The target is the ribonuclease P protein component from Syntrophobacteraceae.

Target sequence: MTETRSGLPMGPNKRDDHRFRPHERLRKRSEYLRVKGEGRRLPCQRFVVNVAPNGLDHHRLGLIVQKRFWNAVQRNRIKRCLREWFRLHKHRLPGPGKDIVVIARPGVERLKMPEMAEQLNRCLGMHPKRRS

Starting binder sequence: MTEEQKEKQRILAELDALLEEFEELEKQNPGNEEFEKLYTEFYYYYSMFAALYVEADDDAPPDFDFDSDFAAEAKKFAN

This is the structural model for those sequences.
Amino acid sequence: MTETRSGLPMGPNKRDDHRFRPHERLRKRSEYLRVKGEGRRLPCQRFVVNVAPNGLDHHRLGLIVQKRFWNAVQRNRIKRCLREWFRLHKHRLPGPGKDIVVIARPGVERLKMPEMAEQLNRCLGMHPKRRS
Amino acid sequence: MTEEQKEKQRILAELDALLEEFEELEKQNPGNEEFEKLYTEFYYYYSMFAALYVEADDDAPPDFDFDSDFAAEAKKFAN
Repeated sequence: MTETRSGLPMGPNKRDDHRFRPHERLRKRSEYLRVKGEGRRLPCQRFVVNVAPNGLDHHRLGLIVQKRFWNAVQRNRIKRCLREWFRLHKHRLPGPGKDIVVIARPGVERLKMPEMAEQLNRCLGMHPKRRS
Repeated sequence: MTEEQKEKQRILAELDALLEEFEELEKQNPGNEEFEKLYTEFYYYYSMFAALYVEADDDAPPDFDFDSDFAAEAKKFAN
């Protein structure tokens, strides 16, 4: 009788898909509807983007990836790519804060992450910075 | 099967048919800016309506309760 239970679950790297902070996410339908009513819609090839000022000191992201077009695996991949894009590029959007709703269009599932980022950055006016 | 549910299904079917028409017009009019703006507005409203009818954000963490909030908000939105 050596060991019945060990504290293996205390590992440091156990959550890979925990990308969003709650404060950076649109969570309520009323928030999506506010952006619908107040925002500007931008065509983006494989996306439609809607942007509205939010009065906060930070940007927020909302995603619409319909079940009609994609299964759960595809939707999770699309959403993960979009969260990664937001995390990597949100600082290039100058303040004050904006709410950004990204709506996936059919065909987006065939894009790689860099292609998604290029389309989103272009429609949001995020030109490559000269200073690096 | 309520009258409200039947009406939502009928509206969604009409929007699906319009989406098919828009996609066919896109094939016939590649690169047309005026059409692209019209498509963008249609697709946005279509996507928001579908979200009101089905879950709009499936990647929400377990603490996101979109369905219960959505039903209550949808009743207010009908005004």

All structures and binding effects here are computed rather than measured, so experiments could show something different.

The first design combines E36F and P61D, which, from what the model says, likely have no effect on binding. Binder E36 rests against target P43, whereas F36 only grazes P43 and C44. In a binder loop, D61 forms a salt bridge with target K79 where proline had no lasting contact, and the binder shifts on the target. A new salt bridge does not guarantee a net gain. The starting binder remains the parent sequence, the one on which the next design is built.

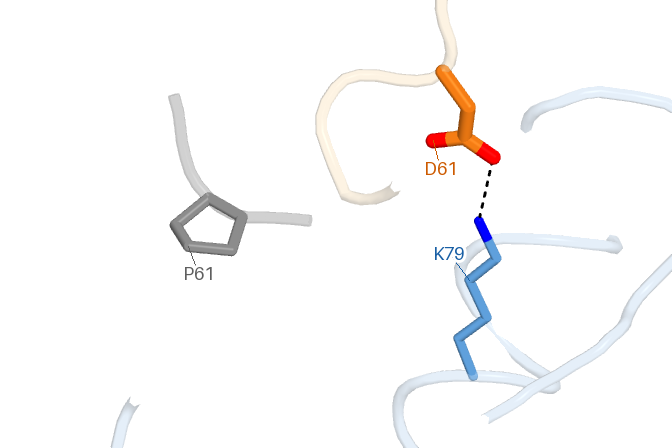
P61D beside target K79, with the old binder laid onto the new pose, the old side chain in gray, the new one in orange and the target residue in blue. Dashes in these pictures mark polar contacts in a single prediction; some don't hold up in repeat predictions, and the text doesn't count them.

If S47W and E73G are tested together, the design should come out behind the parent sequence. Binder S47, on helix 2, hydrogen-bonds to target Q66 and lies against I103, while E73, on binder helix 3, has no stable target contact. The mutant cannot be placed reliably on the target. Tryptophan may be too bulky for the site, though glycine could also destabilize helix 3. Neither mutation is kept.

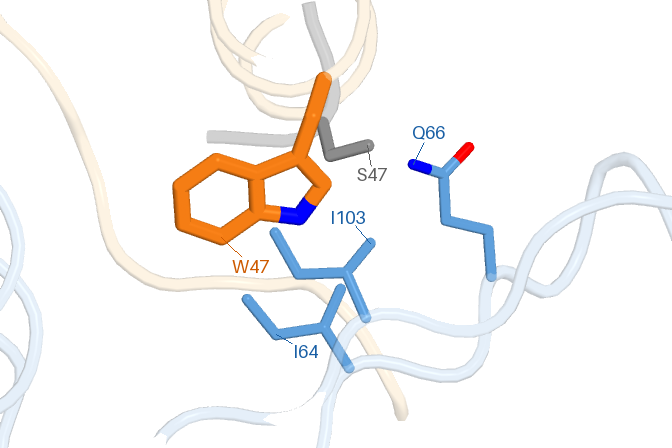
S47W with target I64, Q66 and I103.

Once S47D is introduced alone, the binder is predicted to become much weaker. Again no dependable bound structure emerges to compare with the serine's contacts. A plausible inference is that the space beside target Q66 and I103 suits a small, neutral side chain, since partly burying a carboxylate carries a high desolvation cost. S47 stays.

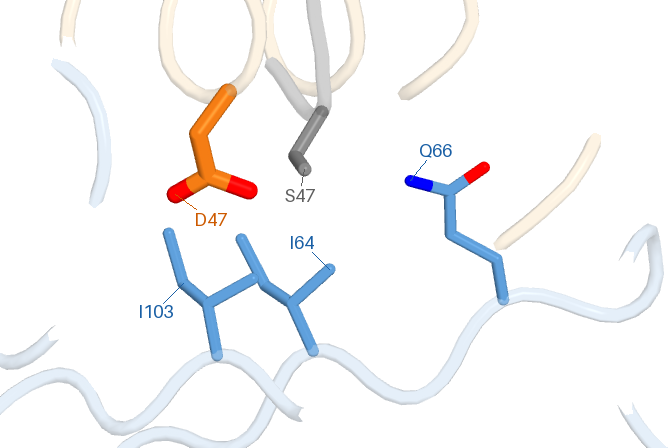
S47D near target I64, Q66 and I103, with the variant laid onto the earlier design's pose.

According to the model, E26Q likely leaves binding unchanged. Binder E26, on helix 1, forms a salt bridge with target R105. The neutral glutamine holds no persistent contact, and the binding pose moves. This ion pair seems to contribute little overall, perhaps because water solvates the separated charges nearly as well. The parent sequence is retained.

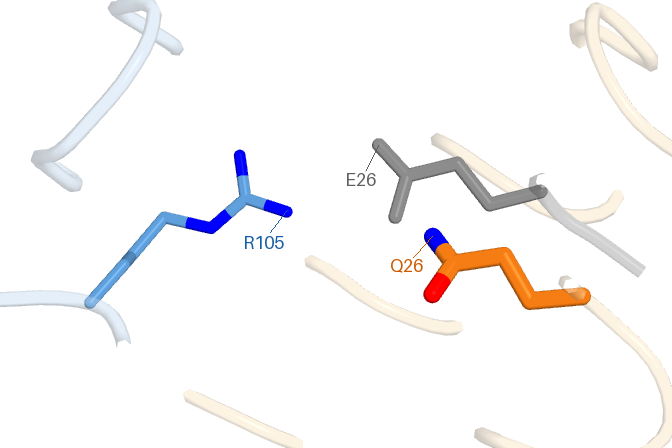
E26Q beside target R105.

If L19Y and Y39F are tested together, the design should come out far ahead of the parent sequence. On helix 1, Y19 packs against target F69 as leucine did, but offers an aromatic ring. On helix 2, F39 only brushes target R105, against which the tyrosine had rested. Elsewhere, binder D16 gains packing and E20 a salt bridge with target R68, and binder A50 meets target Q66. A better fit around target R68 and F69 may explain the gain, although this design cannot divide the credit between its mutations. The double mutant becomes the parent sequence.

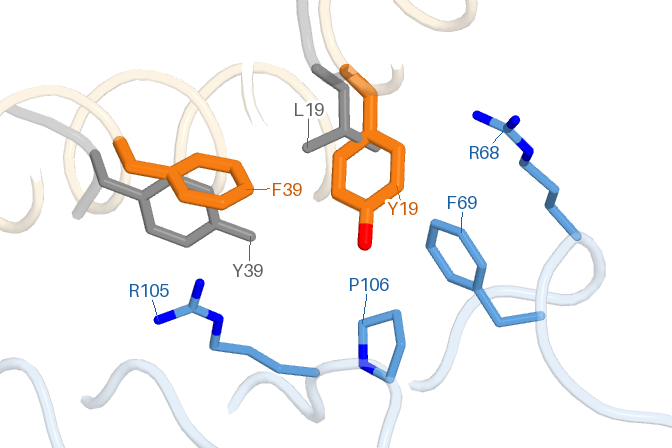
L19Y and Y39F with target R68, F69, R105 and P106.

With Y19M in place, the binder is expected to become weaker. The tyrosine lies against target F69, but methionine finds no steady partner. Target R68 loses its packing with binder D16 and its salt bridge with E20, and binder Y46 separates from target Q66. The rigid ring thus appears to support neighboring contacts in a way that a flexible chain does not. Y19 is kept.

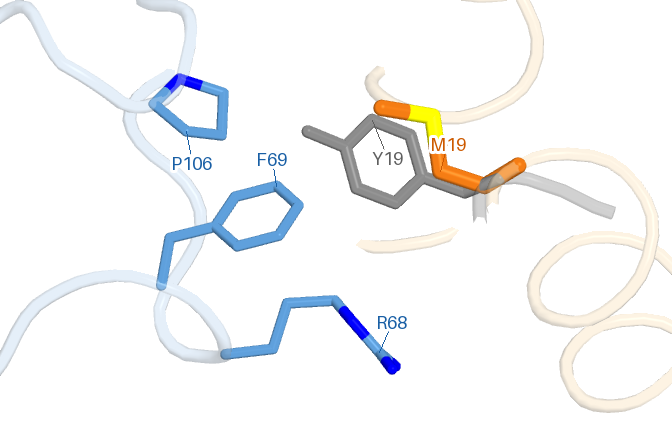
Y19M with target R68, F69 and P106.

From what the model says, pairing Y46H with F64Y likely diminishes binding. Binder Y46, on helix 2, packs against target Q66 and F69 and hydrogen-bonds to R68, whereas the shorter histidine only hydrogen-bonds to Q66. In the binder loop, F64 touches target R29, but Y64 makes no lasting contact. Binder M48 gains target L33, while binder E20 and F70 lose target R68 and K36, respectively. Either mutation could be responsible, and both are dropped.

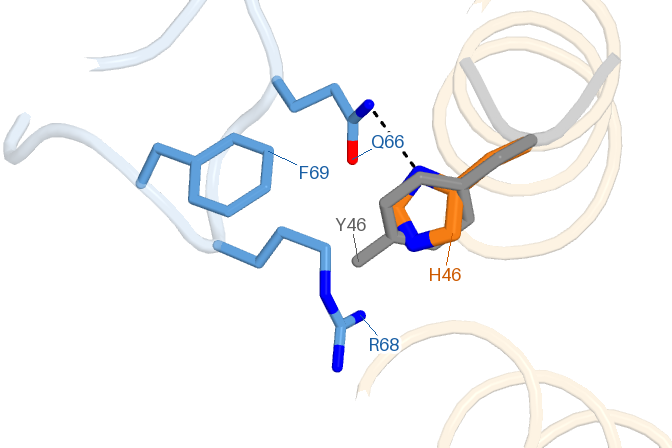
Y46H with target Q66, R68 and F69.

If a design carrying Y43L and A50D is tested, it should fall far behind the parent sequence. Binder Y43, on helix 2, nestles among target F69, I103, A104, R105 and P106 and hydrogen-bonds to the A104 backbone. Leucine, lacking both ring and hydroxyl, reaches only R105. Farther along the helix, D50 touches target Q66 as alanine did, but brings a charge. The binder shifts, and its Y45 and F70 leave target K36. The lost tyrosine contacts are a likely cause, though the aspartate may share the blame. The parent sequence stands.

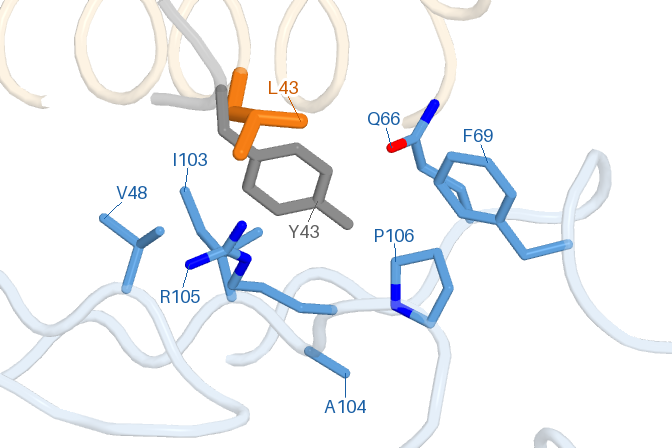
Y43L among target F69, I103, A104, R105 and P106.

Once Y44R and D57V are introduced, predicted binding becomes far weaker. Binder Y44, on helix 2, packs against target K36, R41, N50 and I103, with hydrogen bonds to N50 and the K36 backbone. Binder D57 is a loop residue without a regular target partner. The mutant's placement is too uncertain for its contacts to be read. Arginine may be repelled by target K36 and R41, but an effect of valine on the loop cannot be excluded. Neither mutation is carried forward.

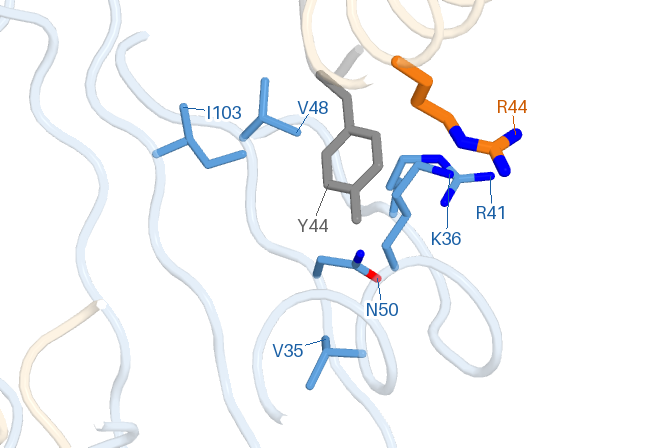
Y44R near target K36, R41, N50 and I103, with the variant laid onto the earlier design's pose.

The model suggests that F64V likely has no effect on binding. The phenylalanine in the binder loop leans on target R29, which the smaller valine scarcely reaches. That contact appears dispensable, at least in this background. The parent sequence keeps F64.

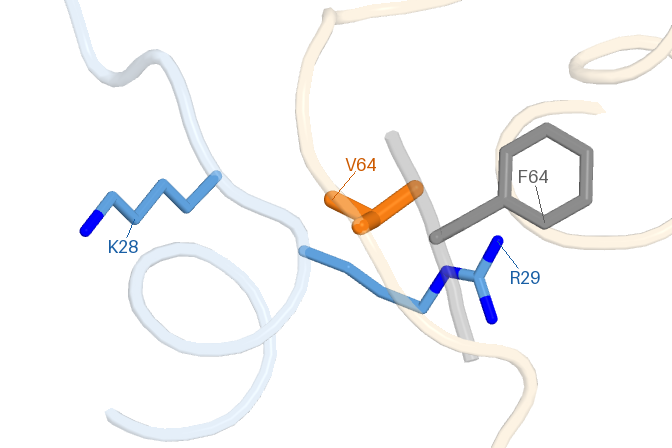
F64V beside target K28 and R29, with the old binder laid onto the new pose.

If Y44F is tested, it should come out ahead of the parent sequence. Removing the hydroxyl gives up the hydrogen bonds to target N50 and the K36 backbone. The ring still packs against target K36, R41, N50 and I103 and now reaches V48 too, although packing lapses between binder E41 and target R41 and between binder F70 and target K36. The ring seems to be what matters here, and the hydroxyl's bonds may not repay the cost of removing it from water. Y44F joins the parent sequence.

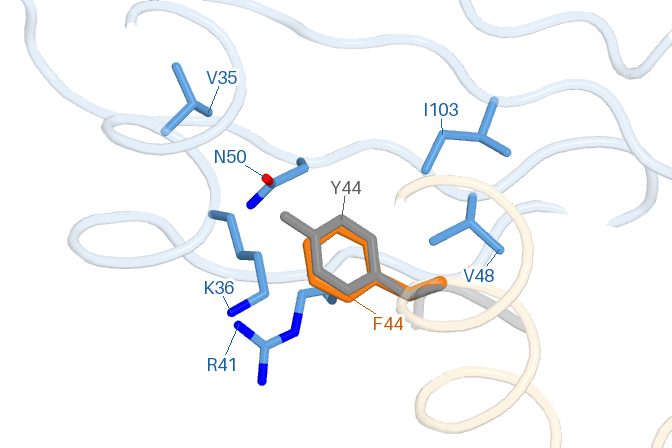
Y44F among target K36, R41, V48, N50 and I103.

Once Y19F and Y53E are introduced, the binder is predicted to hold less tightly. F19 keeps the contact with target F69 and adds P106, while E53, on helix 2, loses the tyrosine's packing against target R29. As the pose changes, binder L12 meets target R68, and binder E23 and E26 form salt bridges with target R105. In exchange, binder E20, Y43 and F44 lose target R68, P106 and R41, respectively. The new contacts apparently fail to cover the losses, which cannot be assigned to either mutation alone. Both are set aside.

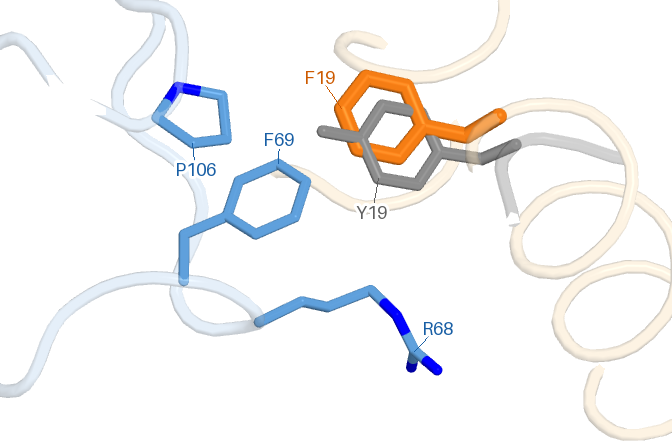
Y19F with target R68, F69 and P106.

From what the model says, E20D together with E41N likely enhances binding. On helix 1, D20 preserves the salt bridge to target R68 with a shorter side chain. On helix 2, N41 gives up the glutamate's salt bridge and only skims target R41. Binder Y45 now packs against that arginine, binder T40 hydrogen-bonds to target R105, and the backbone of binder D65 hydrogen-bonds to target K36, while binder M48 loses target Y32. The gain may come from these surrounding changes, a less flexible salt bridge, or both. The two mutations enter the parent sequence.

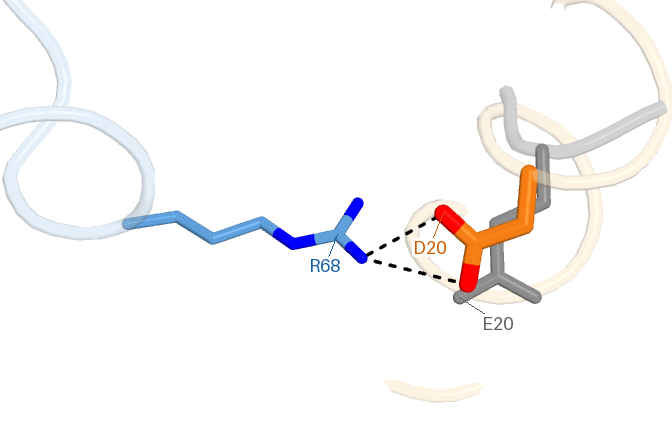
E20D beside target R68.

If A50S is tested, it should trail the parent sequence. Alanine and serine both sit against target Q66 from helix 2, but in the mutant, binder M48 loses its contact with target K36. The local contacts do not explain the decline, although a hydroxyl placed in a snug site without a hydrogen-bond partner could be costly. A50 stays.

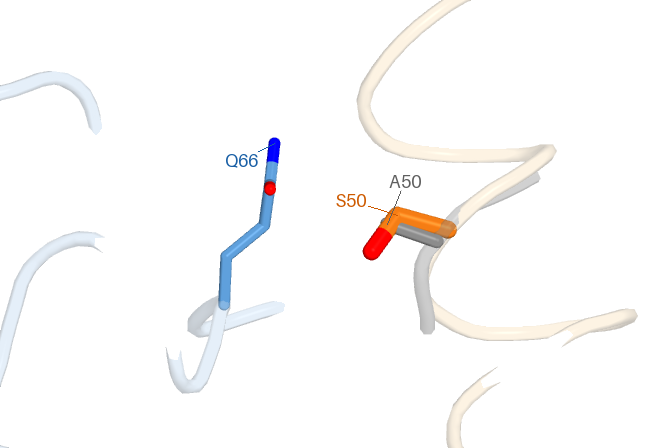
A50S beside target Q66.

With F44M introduced, the modelled binder becomes weaker. Methionine retains the contacts with target K36, R41 and I103 but misses V48 and N50. Binder Y45 and Y53 also lose their packing with target R41 and L33, respectively, and the backbone bond from binder D65 to target K36 disappears. Hydrophobicity alone seems insufficient at a site that a broad, flat ring spans more fully. F44 is retained.

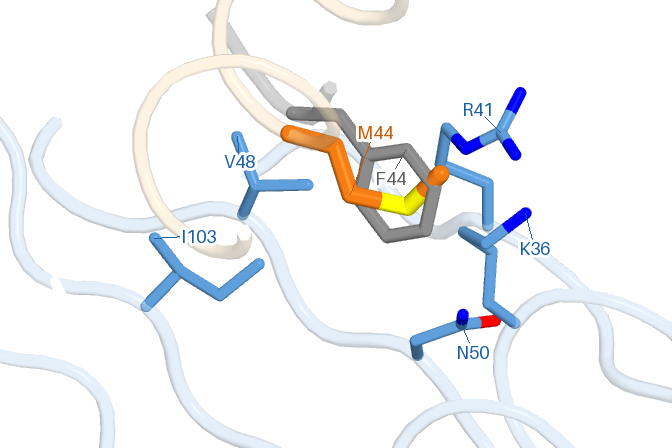
F44M among target K36, R41, V48, N50 and I103.

By the model's account, combining D16Y with Y19M likely diminishes binding sharply. On helix 1, binder D16 holds target R68 through a salt bridge, packing and a backbone hydrogen bond, while Y19 covers target F69. No trustworthy pose is found for the mutant. Y19M alone is less damaging in an earlier parent sequence, which suggests that replacing the aspartate adds to the harm, though the backgrounds differ. Neither mutation is adopted.

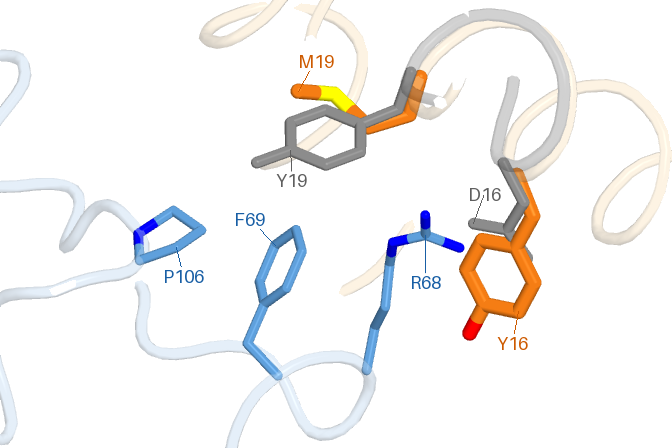
D16Y and Y19M with target R68, F69 and P106.

If N41D is tested, it should come out behind the parent sequence. Aspartate restores a salt bridge to target R41, which asparagine hardly contacts. However, binder Y45 no longer packs against that arginine, binder Y53 leaves target L33, and binder D65 loses its backbone bond to target K36. The Y45 contact is also missing with glutamate at binder position 41, so an acid here may draw the arginine away from a more useful interaction. N41 stays.

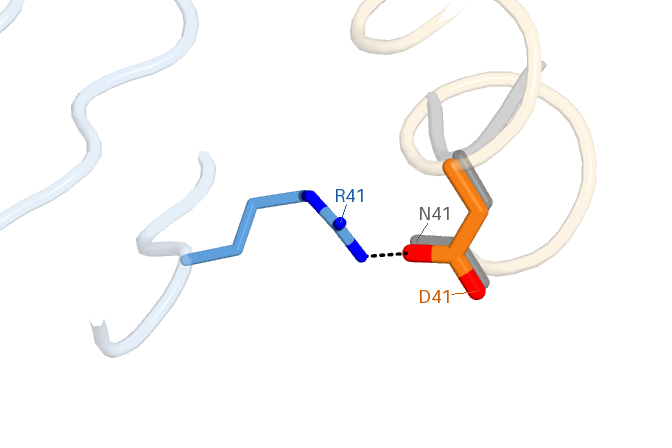
N41D beside target R41.

The best design of the series carries L19Y, E20D, Y39F, E41N and Y44F, and is predicted to bind far better than the starting binder, with a confidently modelled interface.

Final binder sequence: MTEEQKEKQRILAELDALYDEFEELEKQNPGNEEFEKLFTNFYFYYSMFAALYVEADDDAPPDFDFDSDFAAEAKKFAN

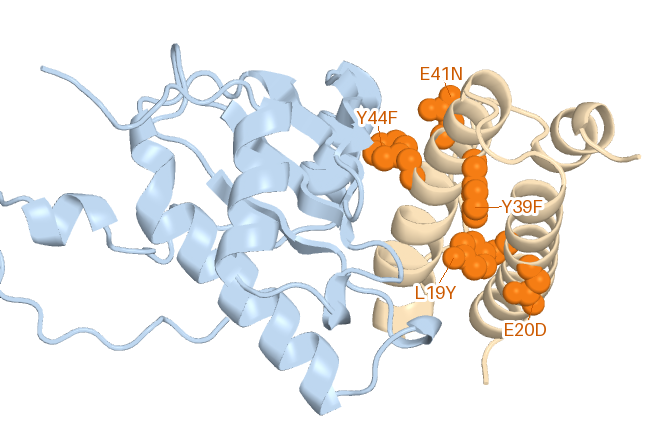
The whole final complex, with the target in pale blue, the binder in pale orange and the side chains that differ from the start as orange spheres.

For this target, the predictions favor a binder whose helix 2 presents aromatic rings alongside small, neutral residues. The clearest case is binder position 44, where phenylalanine outperforms tyrosine and methionine against target K36, R41, V48, N50 and I103. Tyrosine appears to suit binder positions 43 and 46, where it both packs against target F69 and forms hydrogen bonds, though that evidence comes from double mutants. Beside target Q66, the preferred binder residues are serine at 47 and alanine at 50. On helix 1, the predictions favor tyrosine at 19 against target F69, flanked by aspartates at 16 and 20 that engage target R68.

Although the target surface is rich in arginine and lysine, the predictions reward acidic residues only selectively. The salt bridges from binder positions 26 and 61 bring no evident benefit, and neutral asparagine is preferred to aspartate at 41. The binder changes to avoid are an acid at 41 or 47, added polarity at 50, loss of the ring at 19 or 44 and, less certainly, bulk at 47 or positive charge at 44.